# Mutating a nanobody against an HxlR family regulator

The target is a DNA-binding HxlR family transcriptional regulator from Pseudomonadaceae.

Target sequence: MTAPAIILPAGCPAEAALDVIAGKWKGMLIFHLLGCTRRFNQLQRMCPGINQRMLTKQLRELEDAGLVLRTVHPVVPPHVDYQLSELGLALQPVMSSLQQWGKLYLSSGGRHGRCSEGQLHSLKETEQP

Starting nanobody, numbered sequentially along its chain: QVQLVETGGGSVQAGDSLTLSCAASERTSGFAVMGWYRQVPGKEREPVAALSVKTGEINYADSVEGRFTISRDNAKNTMYLRMSSLKPEDTAVYYCAAVDLDSTTGEPDYWGQGTQVTVSS

Co-folded model of the target and the binder:
């Protein structure tokens, strides 16, 4: 009885999860949606450097993956909200663990990307004693 | 390609009523929201009324609430705007607009060419 199951053939659950949430922007979008429903322009402001076409692409990919729900509101003017689905909300412990490890990694002099600059700002705000 | 065609514009006097029609070239079930906008020359288009295709929920801009009524004929793929108690301030080009089911922002994906409404004092 060895510690099996981490290495699976094609269709590995960990690989599937990484494929679904991987990329420059998806982790940041999921993180910002964990707290509440957001509008498109809010998400764009929360992800510095993303343009409208890229944000649209990322949100559609997350919707197609079943992680994001998109709701069109018939108010004046009409608008669209985004929120995590039940499956998307189940990512909360995963995202929390990624954030905690990322914070440790960056404190140790680890490498940075443009996406982590926005997350670093948020982490620095919460690190104050 | 979806086309929206407005009809029913014209010149009327203050206090009169006028009804606008918007015919869609395709089934309106492909839209999330249909609505009316208006534009005074030199100003941005402003939203006037919105209707949910799915639920029938209706909302109006404050400036027209109580005077304007949006409705739809499901069989004819046609939306209407009945404008009552018209004021000179309602003078504008009126546009029919639709938001696709797939919309990411809620900005209209389809626009009509507009119909002029002129209200004389």
């Amino acid at each position: 009885m060895t510690a099996p199951a981490i290495i699976l053939p094609a269709g590995c659950p960990a690989e599937a999860a990484l494929d679904v949430i991987a990329g420059k922007w998806k982790g940041m979008l999921i993180f910002h949606l964990l707290g509440c429903t957001r509008r498109f322009n809010q998400l764009q402001r929360m992800c510095p450097g993303i343009n409208q076409r890229m944000l649209t692409k990322q949100l559609r990919e997350l919707e197609d993956a079943g992680l994001v729900l998109r709701t069109v509101h018939p108010v004046v003017p009409p608008h669209v909200d985004y929120q995590l689905s039940e499956l998307g909300l189940a990512l909360q412990p995963v995202m929390s663990s990624l954030q905690q490890w990322g914070k440790l990694y960056l404190s140790s002099g680890g490498r940075h990307g443009r996406c982590s600059e926005g997350q670093l700002h948020s982490l620095k705000e919460t690190e104050q004693p | 390609q979806v086309q929206l065609v407005e009809t029913g514009g014209g010149s009327v006097q203050a206090g009169d009523s006028l009804t606008l029609s918007c015919a869609a070239s395709e089934r309106t079930s492909g839209f999330a929201v249909m609505g009316w906008y208006r534009q005074v020359p030199g100003k941005e288009r402003e939203p006037v009324a919105a209707l949910s295709v799915k639920t029938g929920e209706i909302n109006y801009a404050d400036s027209v609430e109580g005077r304007f009524t949006i409705s739809r004929d499901n069989a004819k793929n046609t939306m209407y705007l009945r404008m009552s108690s018209l004021k000179p301030e309602d003078t504008a080009v009126y546009y029919c607009a639709a938001v696709d089911l797939d919309s990411t922002t809620g900005e209209p994906d389809y626009w009509g060419q507009g119909t002029q409404v002129t209200v004389s004092s």

Nothing here has been measured: all structures and effects on binding are computed predictions.

## 1. Isoleucine in place of Leu51

Problem: The template, meaning the best design so far, is initially the starting nanobody. What is the verdict on isoleucine in place of its CDR2 residue Leu51?

Solution: Indifferent, with no real change in predicted binding. Either side chain only grazes the target's Pro74, which may explain the tolerance. Elsewhere, the binder's Thr104 loses its packing against target Thr56. The template keeps leucine.

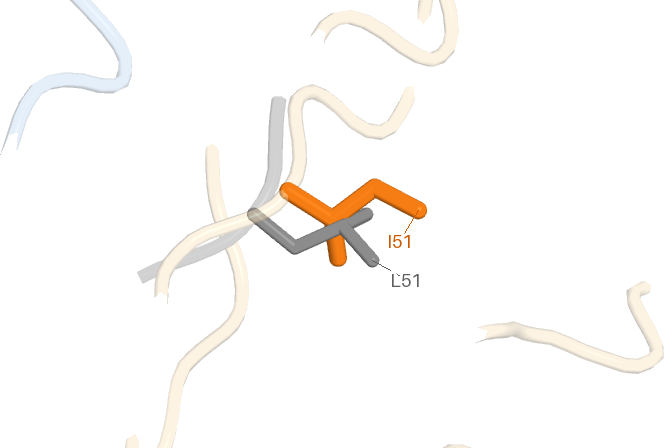
Isoleucine in place of Leu51, with the old side chain gray and the new one orange; target residues, blue in close-ups, are too distant to appear here. Dashes in these pictures mark polar contacts in a single prediction; the text follows the consensus of the predictions, so the two can differ.

## 2. Threonine in place of Ser103

Problem: Consider threonine in place of Ser103 in CDR3. Does it raise, lower or preserve binding?

Solution: It is predicted to preserve it. The backbone hydrogen bond to target Arg70 survives, and threonine, larger by a methyl group, adds packing against target Val72. The binder's Val99, however, loses contact with target Pro78, perhaps cancelling the gain. Serine stays.

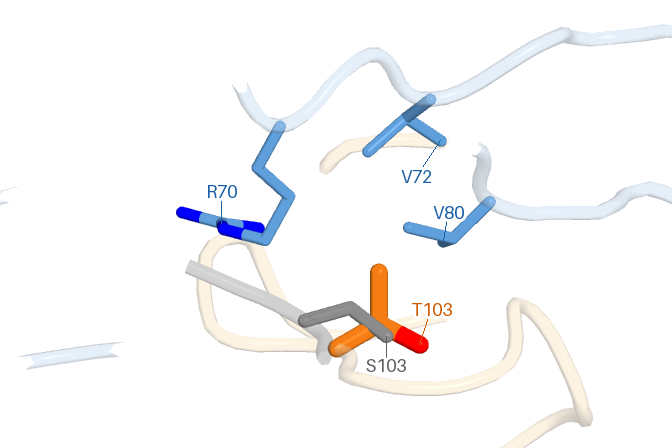
Threonine in place of Ser103, with target Arg70, Val72 and Val80.

## 3. Leucine in place of Glu57

Problem: Does leucine in place of Glu57 in CDR2 make this nanobody a better binder?

Solution: No, it is predicted to be a far worse one. Glu57 rests against target Pro74, whereas the variant cannot be placed reliably on the target. Leucine might seem a natural partner for a proline ring, but glutamate's shape or charge apparently matters, and it is retained.

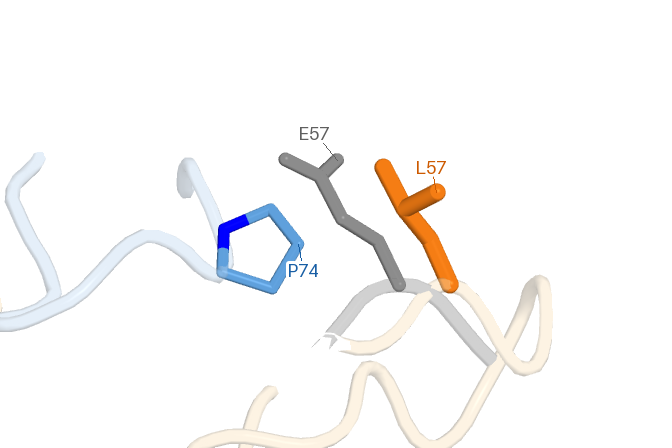
Leucine in place of Glu57, with target Pro74.

## 4. Glutamate in place of Gly106

Problem: Is the variant with glutamate in place of Gly106 in CDR3 worse at binding than the template?

Solution: Yes, it is computed to be much worse. Gly106 lightly brushes target Pro78, His79 and Val80, and with glutamate the binding arrangement becomes uncertain. There may be no room for a side chain, or the loop may need glycine's backbone freedom. Glycine stays.

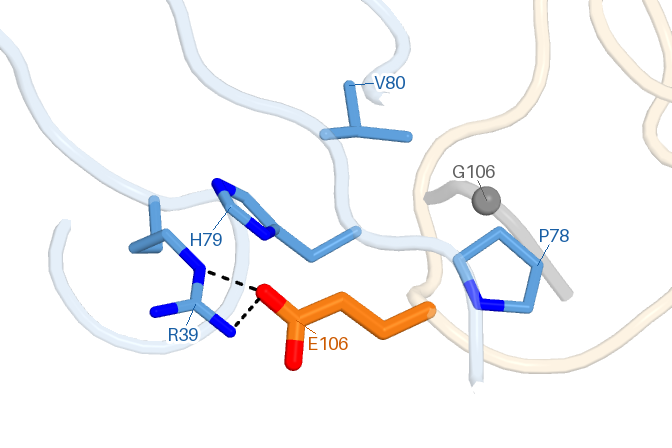
Glutamate in place of Gly106, with target Arg39, Pro78, His79 and Val80.

## 5. Isoleucine in place of Thr104

Problem: Where does the variant with isoleucine in place of Thr104 in CDR3 stand relative to the template?

Solution: Behind it in predicted binding. Thr104 packs against target Phe40 and Thr56 and has a backbone hydrogen bond to target Tyr82; the variant's contacts cannot be assigned. Isoleucine keeps threonine's branching but adds bulk and lacks the hydroxyl, suggesting that a purely nonpolar group fits poorly here. The mutation is dropped.

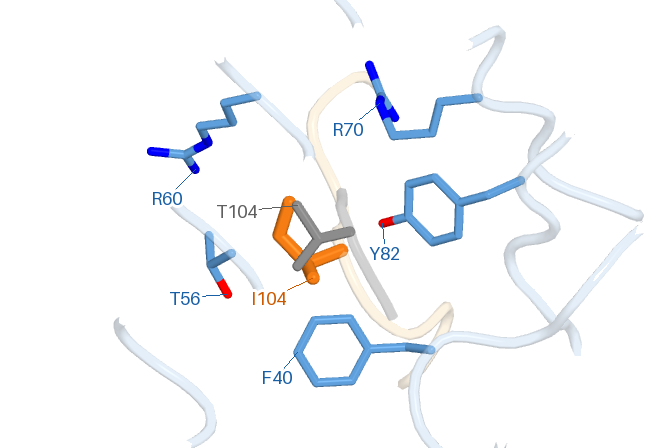
Isoleucine in place of Thr104, with target Phe40, Thr56, Arg60, Arg70 and Tyr82.

## 6. Tyrosine in place of Gly106

Problem: Is complex formation favored or disfavored by tyrosine in place of Gly106 in CDR3?

Solution: Strongly disfavored, according to the prediction. Glycine's light touch on target residues 78 to 80 gives way to a poorly defined complex. An aromatic ring fares badly just as an acid does, pointing to crowding or backbone shape more than to charge. The template is unchanged.

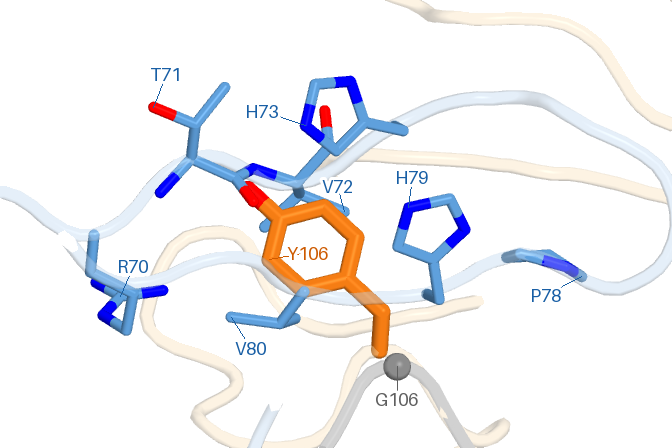
Tyrosine in place of Gly106, overlaid on the template's pose, with target residues including Arg70, Val72, Pro78, His79 and Val80.

## 7. Alanine in place of Thr105

Problem: What is the binding verdict on alanine in place of Thr105 in CDR3?

Solution: Unfavorable, with weaker binding expected. Thr105 lies against target Phe40, and no dependable arrangement emerges for the variant. Alanine's lone methyl group probably covers less of the aromatic ring, though the lost hydroxyl could also matter. Threonine stays.

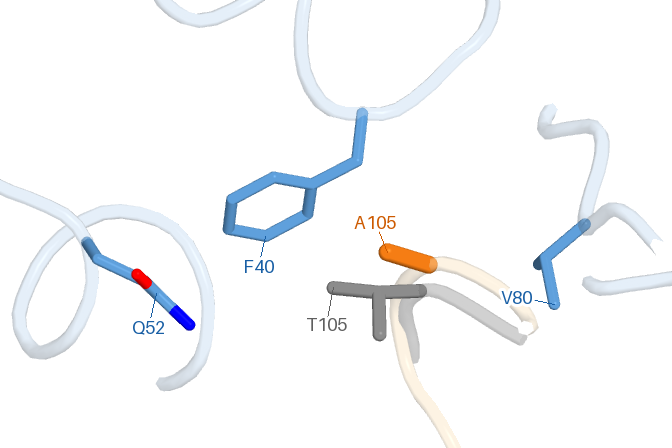
Alanine in place of Thr105, with target Phe40, Gln52 and Val80.

## 8. Aspartate in place of Glu57

Problem: Consider aspartate in place of Glu57 in CDR2. Does it raise, lower or preserve binding?

Solution: It lowers predicted binding. Glutamate packs against target Pro74, but where the variant sits is unclear. Since aspartate keeps the negative charge, charge alone seems insufficient. Both aspartate and leucine are shorter than glutamate and branch earlier, so reach may count. Glu57 remains.

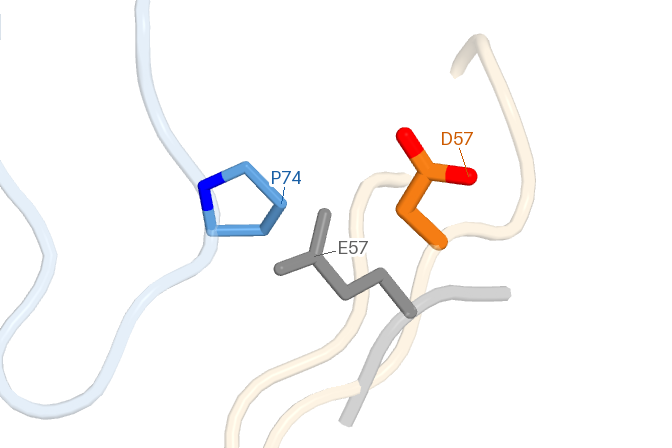
Aspartate in place of Glu57, with target Pro74.

## 9. Lysine in place of Ser103

Problem: Does lysine in place of Ser103 in CDR3 make a better binder?

Solution: No, the prediction is for a much worse one. Ser103 has a backbone hydrogen bond to target Arg70, while the variant finds no convincing fit. A long, positive side chain may be both crowded and repelled near target Arg60 and Arg70. Serine is kept.

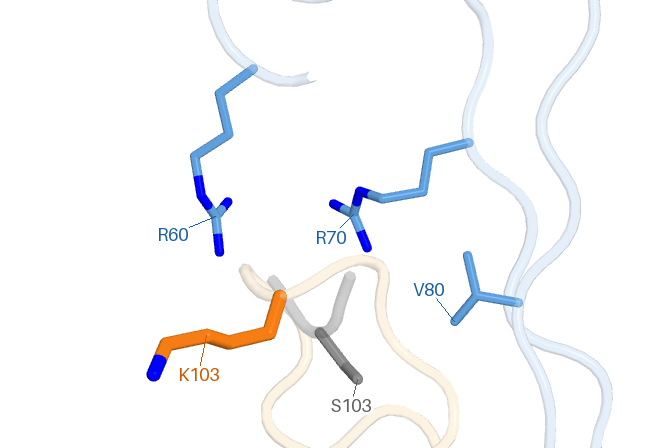
Lysine in place of Ser103, overlaid on the template's pose, with target Arg60, Arg70 and Val80.

## 10. Valine in place of Ala32

Problem: Is the variant with valine in place of Ala32 in CDR1 worse at binding than the template?

Solution: Yes, its modelled binding is far worse. Alanine's methyl group sits against target Val72, and with valine the complex is too uncertain to describe. The contact is probably already snug, leaving no space for a branched side chain. Alanine stays.

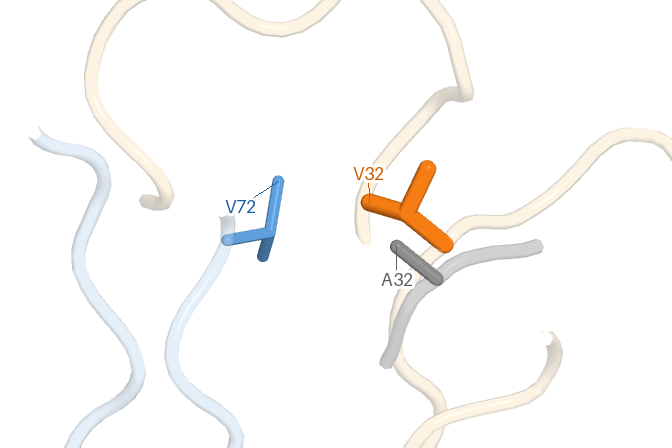
Valine in place of Ala32, with target Val72.

## 11. Arginine in place of Leu101

Problem: Where does arginine in place of Leu101 in CDR3 put the variant relative to the template?

Solution: Ahead of it in predicted binding. Position 101 keeps its backbone hydrogen bond to target Arg70, and the arginine side chain adds no contact. Its binder neighbor Asp102, however, gains a salt bridge with Arg70, so the benefit may come indirectly from a shift in the loop. This variant becomes the template.

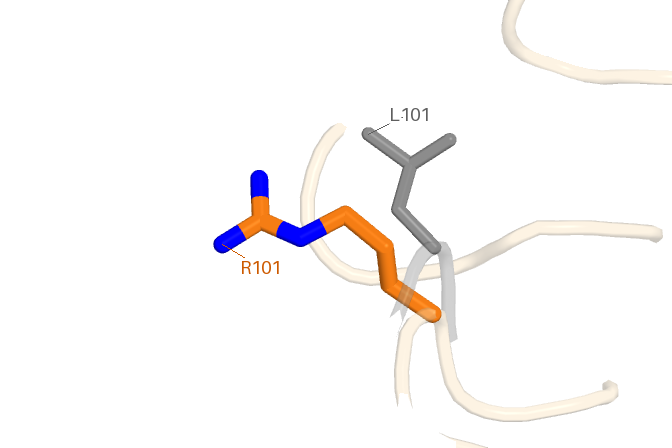
Arginine in place of Leu101, with no target residue near enough to draw.

## 12. Lysine in place of Arg101

Problem: Is complex formation favored or disfavored by lysine in place of Arg101 in CDR3?

Solution: Neither; it is predicted to be essentially unaffected. Both long, positive residues make the backbone hydrogen bond to target Arg70. The binder's Asp102 loses its backbone hydrogen bond to target Arg60, apparently at little cost. Arginine stays.

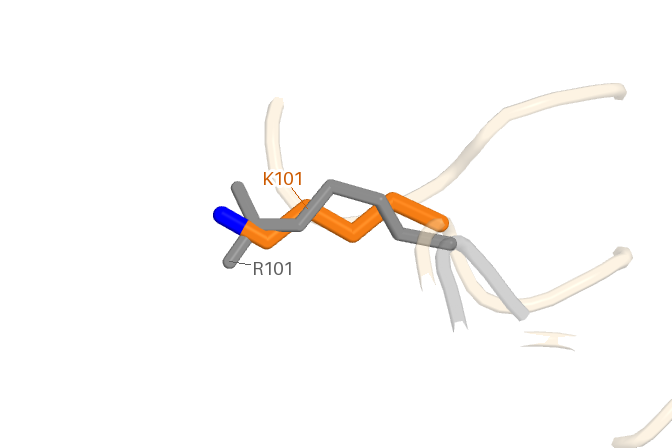
Lysine in place of Arg101, with no target residue in drawing range.

## 13. Asparagine in place of Thr104

Problem: What is the binding verdict on asparagine in place of Thr104 in CDR3?

Solution: Highly favorable, with much stronger binding predicted. Asparagine retains the packing against target Phe40 and the backbone hydrogen bond to target Tyr82. It trades packing against target Thr56 for a hydrogen bond, and its side chain also bonds to target Arg60 and Tyr82.

An amide both donates and accepts hydrogen bonds, which likely suits this polar cluster better than threonine's hydroxyl or isoleucine's hydrocarbon. Asn104 joins Arg101 in the template.

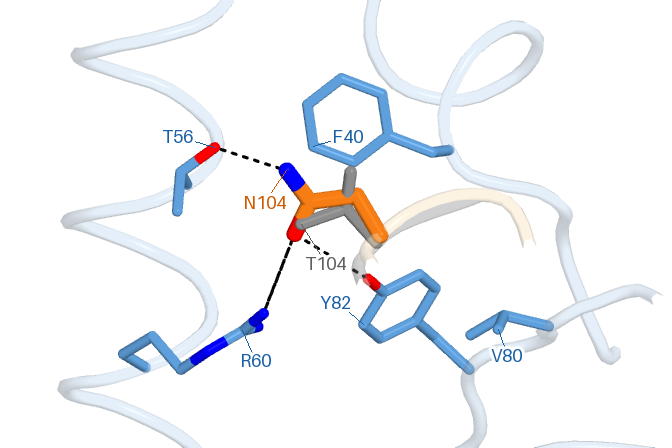
Asparagine in place of Thr104, with target Phe40, Thr56, Arg60, Val80 and Tyr82.

## 14. Valine in place of Arg101

Problem: Consider valine in place of Arg101 in CDR3. Does it raise, lower or preserve binding?

Solution: It preserves computed binding. The backbone hydrogen bond to target Arg70 persists with a small, nonpolar side chain, so positive charge seems unnecessary here, at least alongside Asn104. The contacts do not explain why valine matches arginine when leucine falls short. The template keeps Arg101.

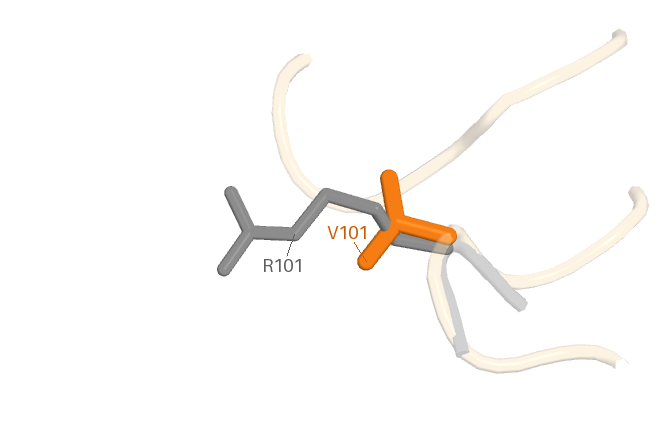
Valine in place of Arg101, with no target residue close enough to show.

## 15. Tyrosine in place of Gly106 on the current template

Problem: With Arg101 and Asn104 now in CDR3, does tyrosine in place of Gly106 make a better binder?

Solution: No, it is again predicted to make a far worse one. Glycine skims target Pro78, His79 and Val80, whereas the variant has no trustworthy placement. The nearby mutations do not appear to relieve the constraint on this position. Glycine stays.

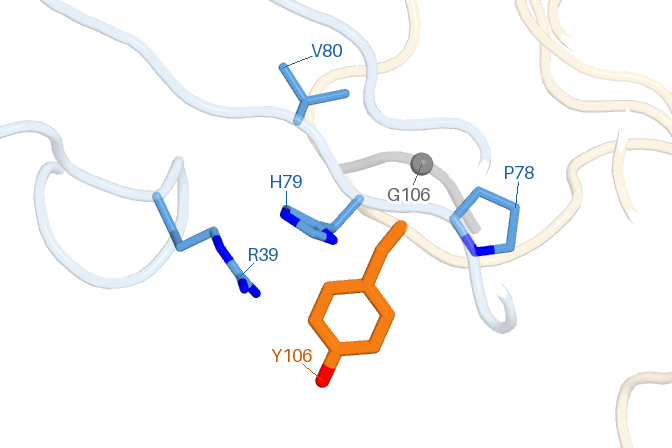
Tyrosine in place of Gly106, with target Arg39, Pro78, His79 and Val80.

## 16. Tryptophan in place of Ser103

Problem: Is the variant with tryptophan in place of Ser103 in CDR3 worse at binding than the template?

Solution: Yes, by a wide predicted margin. Serine's backbone bonds to target Arg70, but the variant's interface is unresolved. With threonine tolerated and both lysine and uncharged tryptophan costly, size is the simplest explanation. Serine remains.

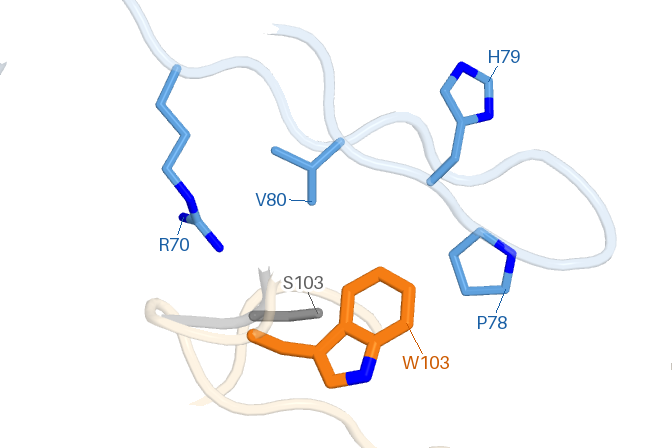
Tryptophan in place of Ser103, with target Arg70, Pro78, His79 and Val80.

## 17. Glycine in place of Ala32

Problem: Where does the variant with glycine in place of Ala32 in CDR1 stand relative to the template?

Solution: Far behind it in predicted binding. Removing the methyl group ends the packing against target Val72 and leaves this position without a lasting contact. Glycine may also loosen the loop. Since valine is costly too, alanine's size seems closely matched to the space, and it stays.

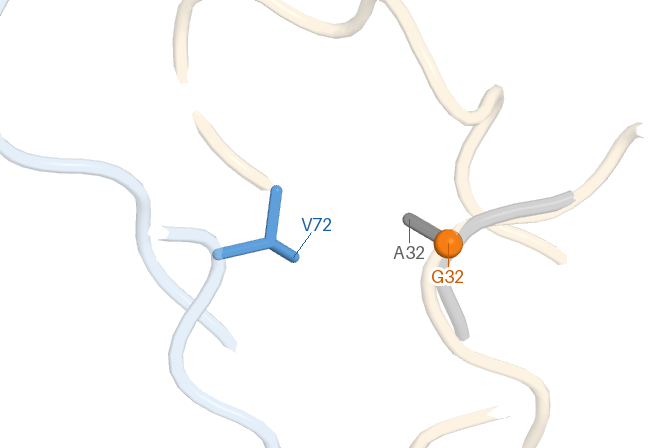
Glycine in place of Ala32, with target Val72.

## The resulting design

The best design overall is variant 13, with arginine in place of Leu101 and asparagine in place of Thr104. It is predicted to bind far better than the starting nanobody, although confidence in its interface is only moderate.

Final sequence: QVQLVETGGGSVQAGDSLTLSCAASERTSGFAVMGWYRQVPGKEREPVAALSVKTGEINYADSVEGRFTISRDNAKNTMYLRMSSLKPEDTAVYYCAAVDRDSNTGEPDYWGQGTQVTVSS

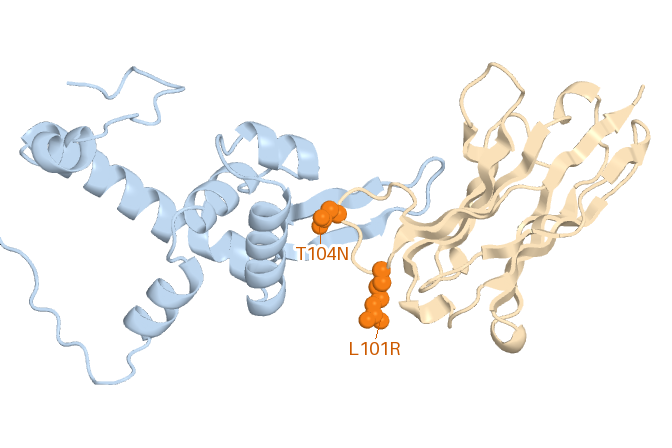
The whole final complex, with the target pale blue, the binder pale orange and the mutated side chains as orange spheres.

## What this target wants from a binder

The predictions favor a CDR3 rich in hydrogen bonds. Binder residues 101 to 103 make backbone bonds to target Arg60 and Arg70, and an acidic side chain at 102 pairs with Arg70. At 101, lysine and valine each match arginine, while leucine trails it. The largest gain comes from an amide at 104 that reaches target Thr56, Arg60 and Tyr82. The binder's Asn104 and Thr105 both rest on target Phe40, and in the final design Thr105 also bonds backbone to backbone with target Val80.

The rest of the modelled interface is mostly packing. The binder's Ala32 meets target Val72, while its Val33, Pro47, Ser52, Glu57, Asn59 and Val99 cradle the target's nonpolar loop from Pro74 to Pro78. Asn59 also hydrogen-bonds to that loop's backbone. Of these binder positions, only 32 and 57 are varied, and they favor alanine and glutamate respectively.

The predictions argue against replacing the binder's Gly106 with a large residue, going much beyond serine or threonine in size at 103, putting isoleucine at 104, trimming Thr105 or Glu57, and making Ala32 either larger or smaller. They favor small residues where space appears tight and polar groups where the target offers hydrogen-bonding partners.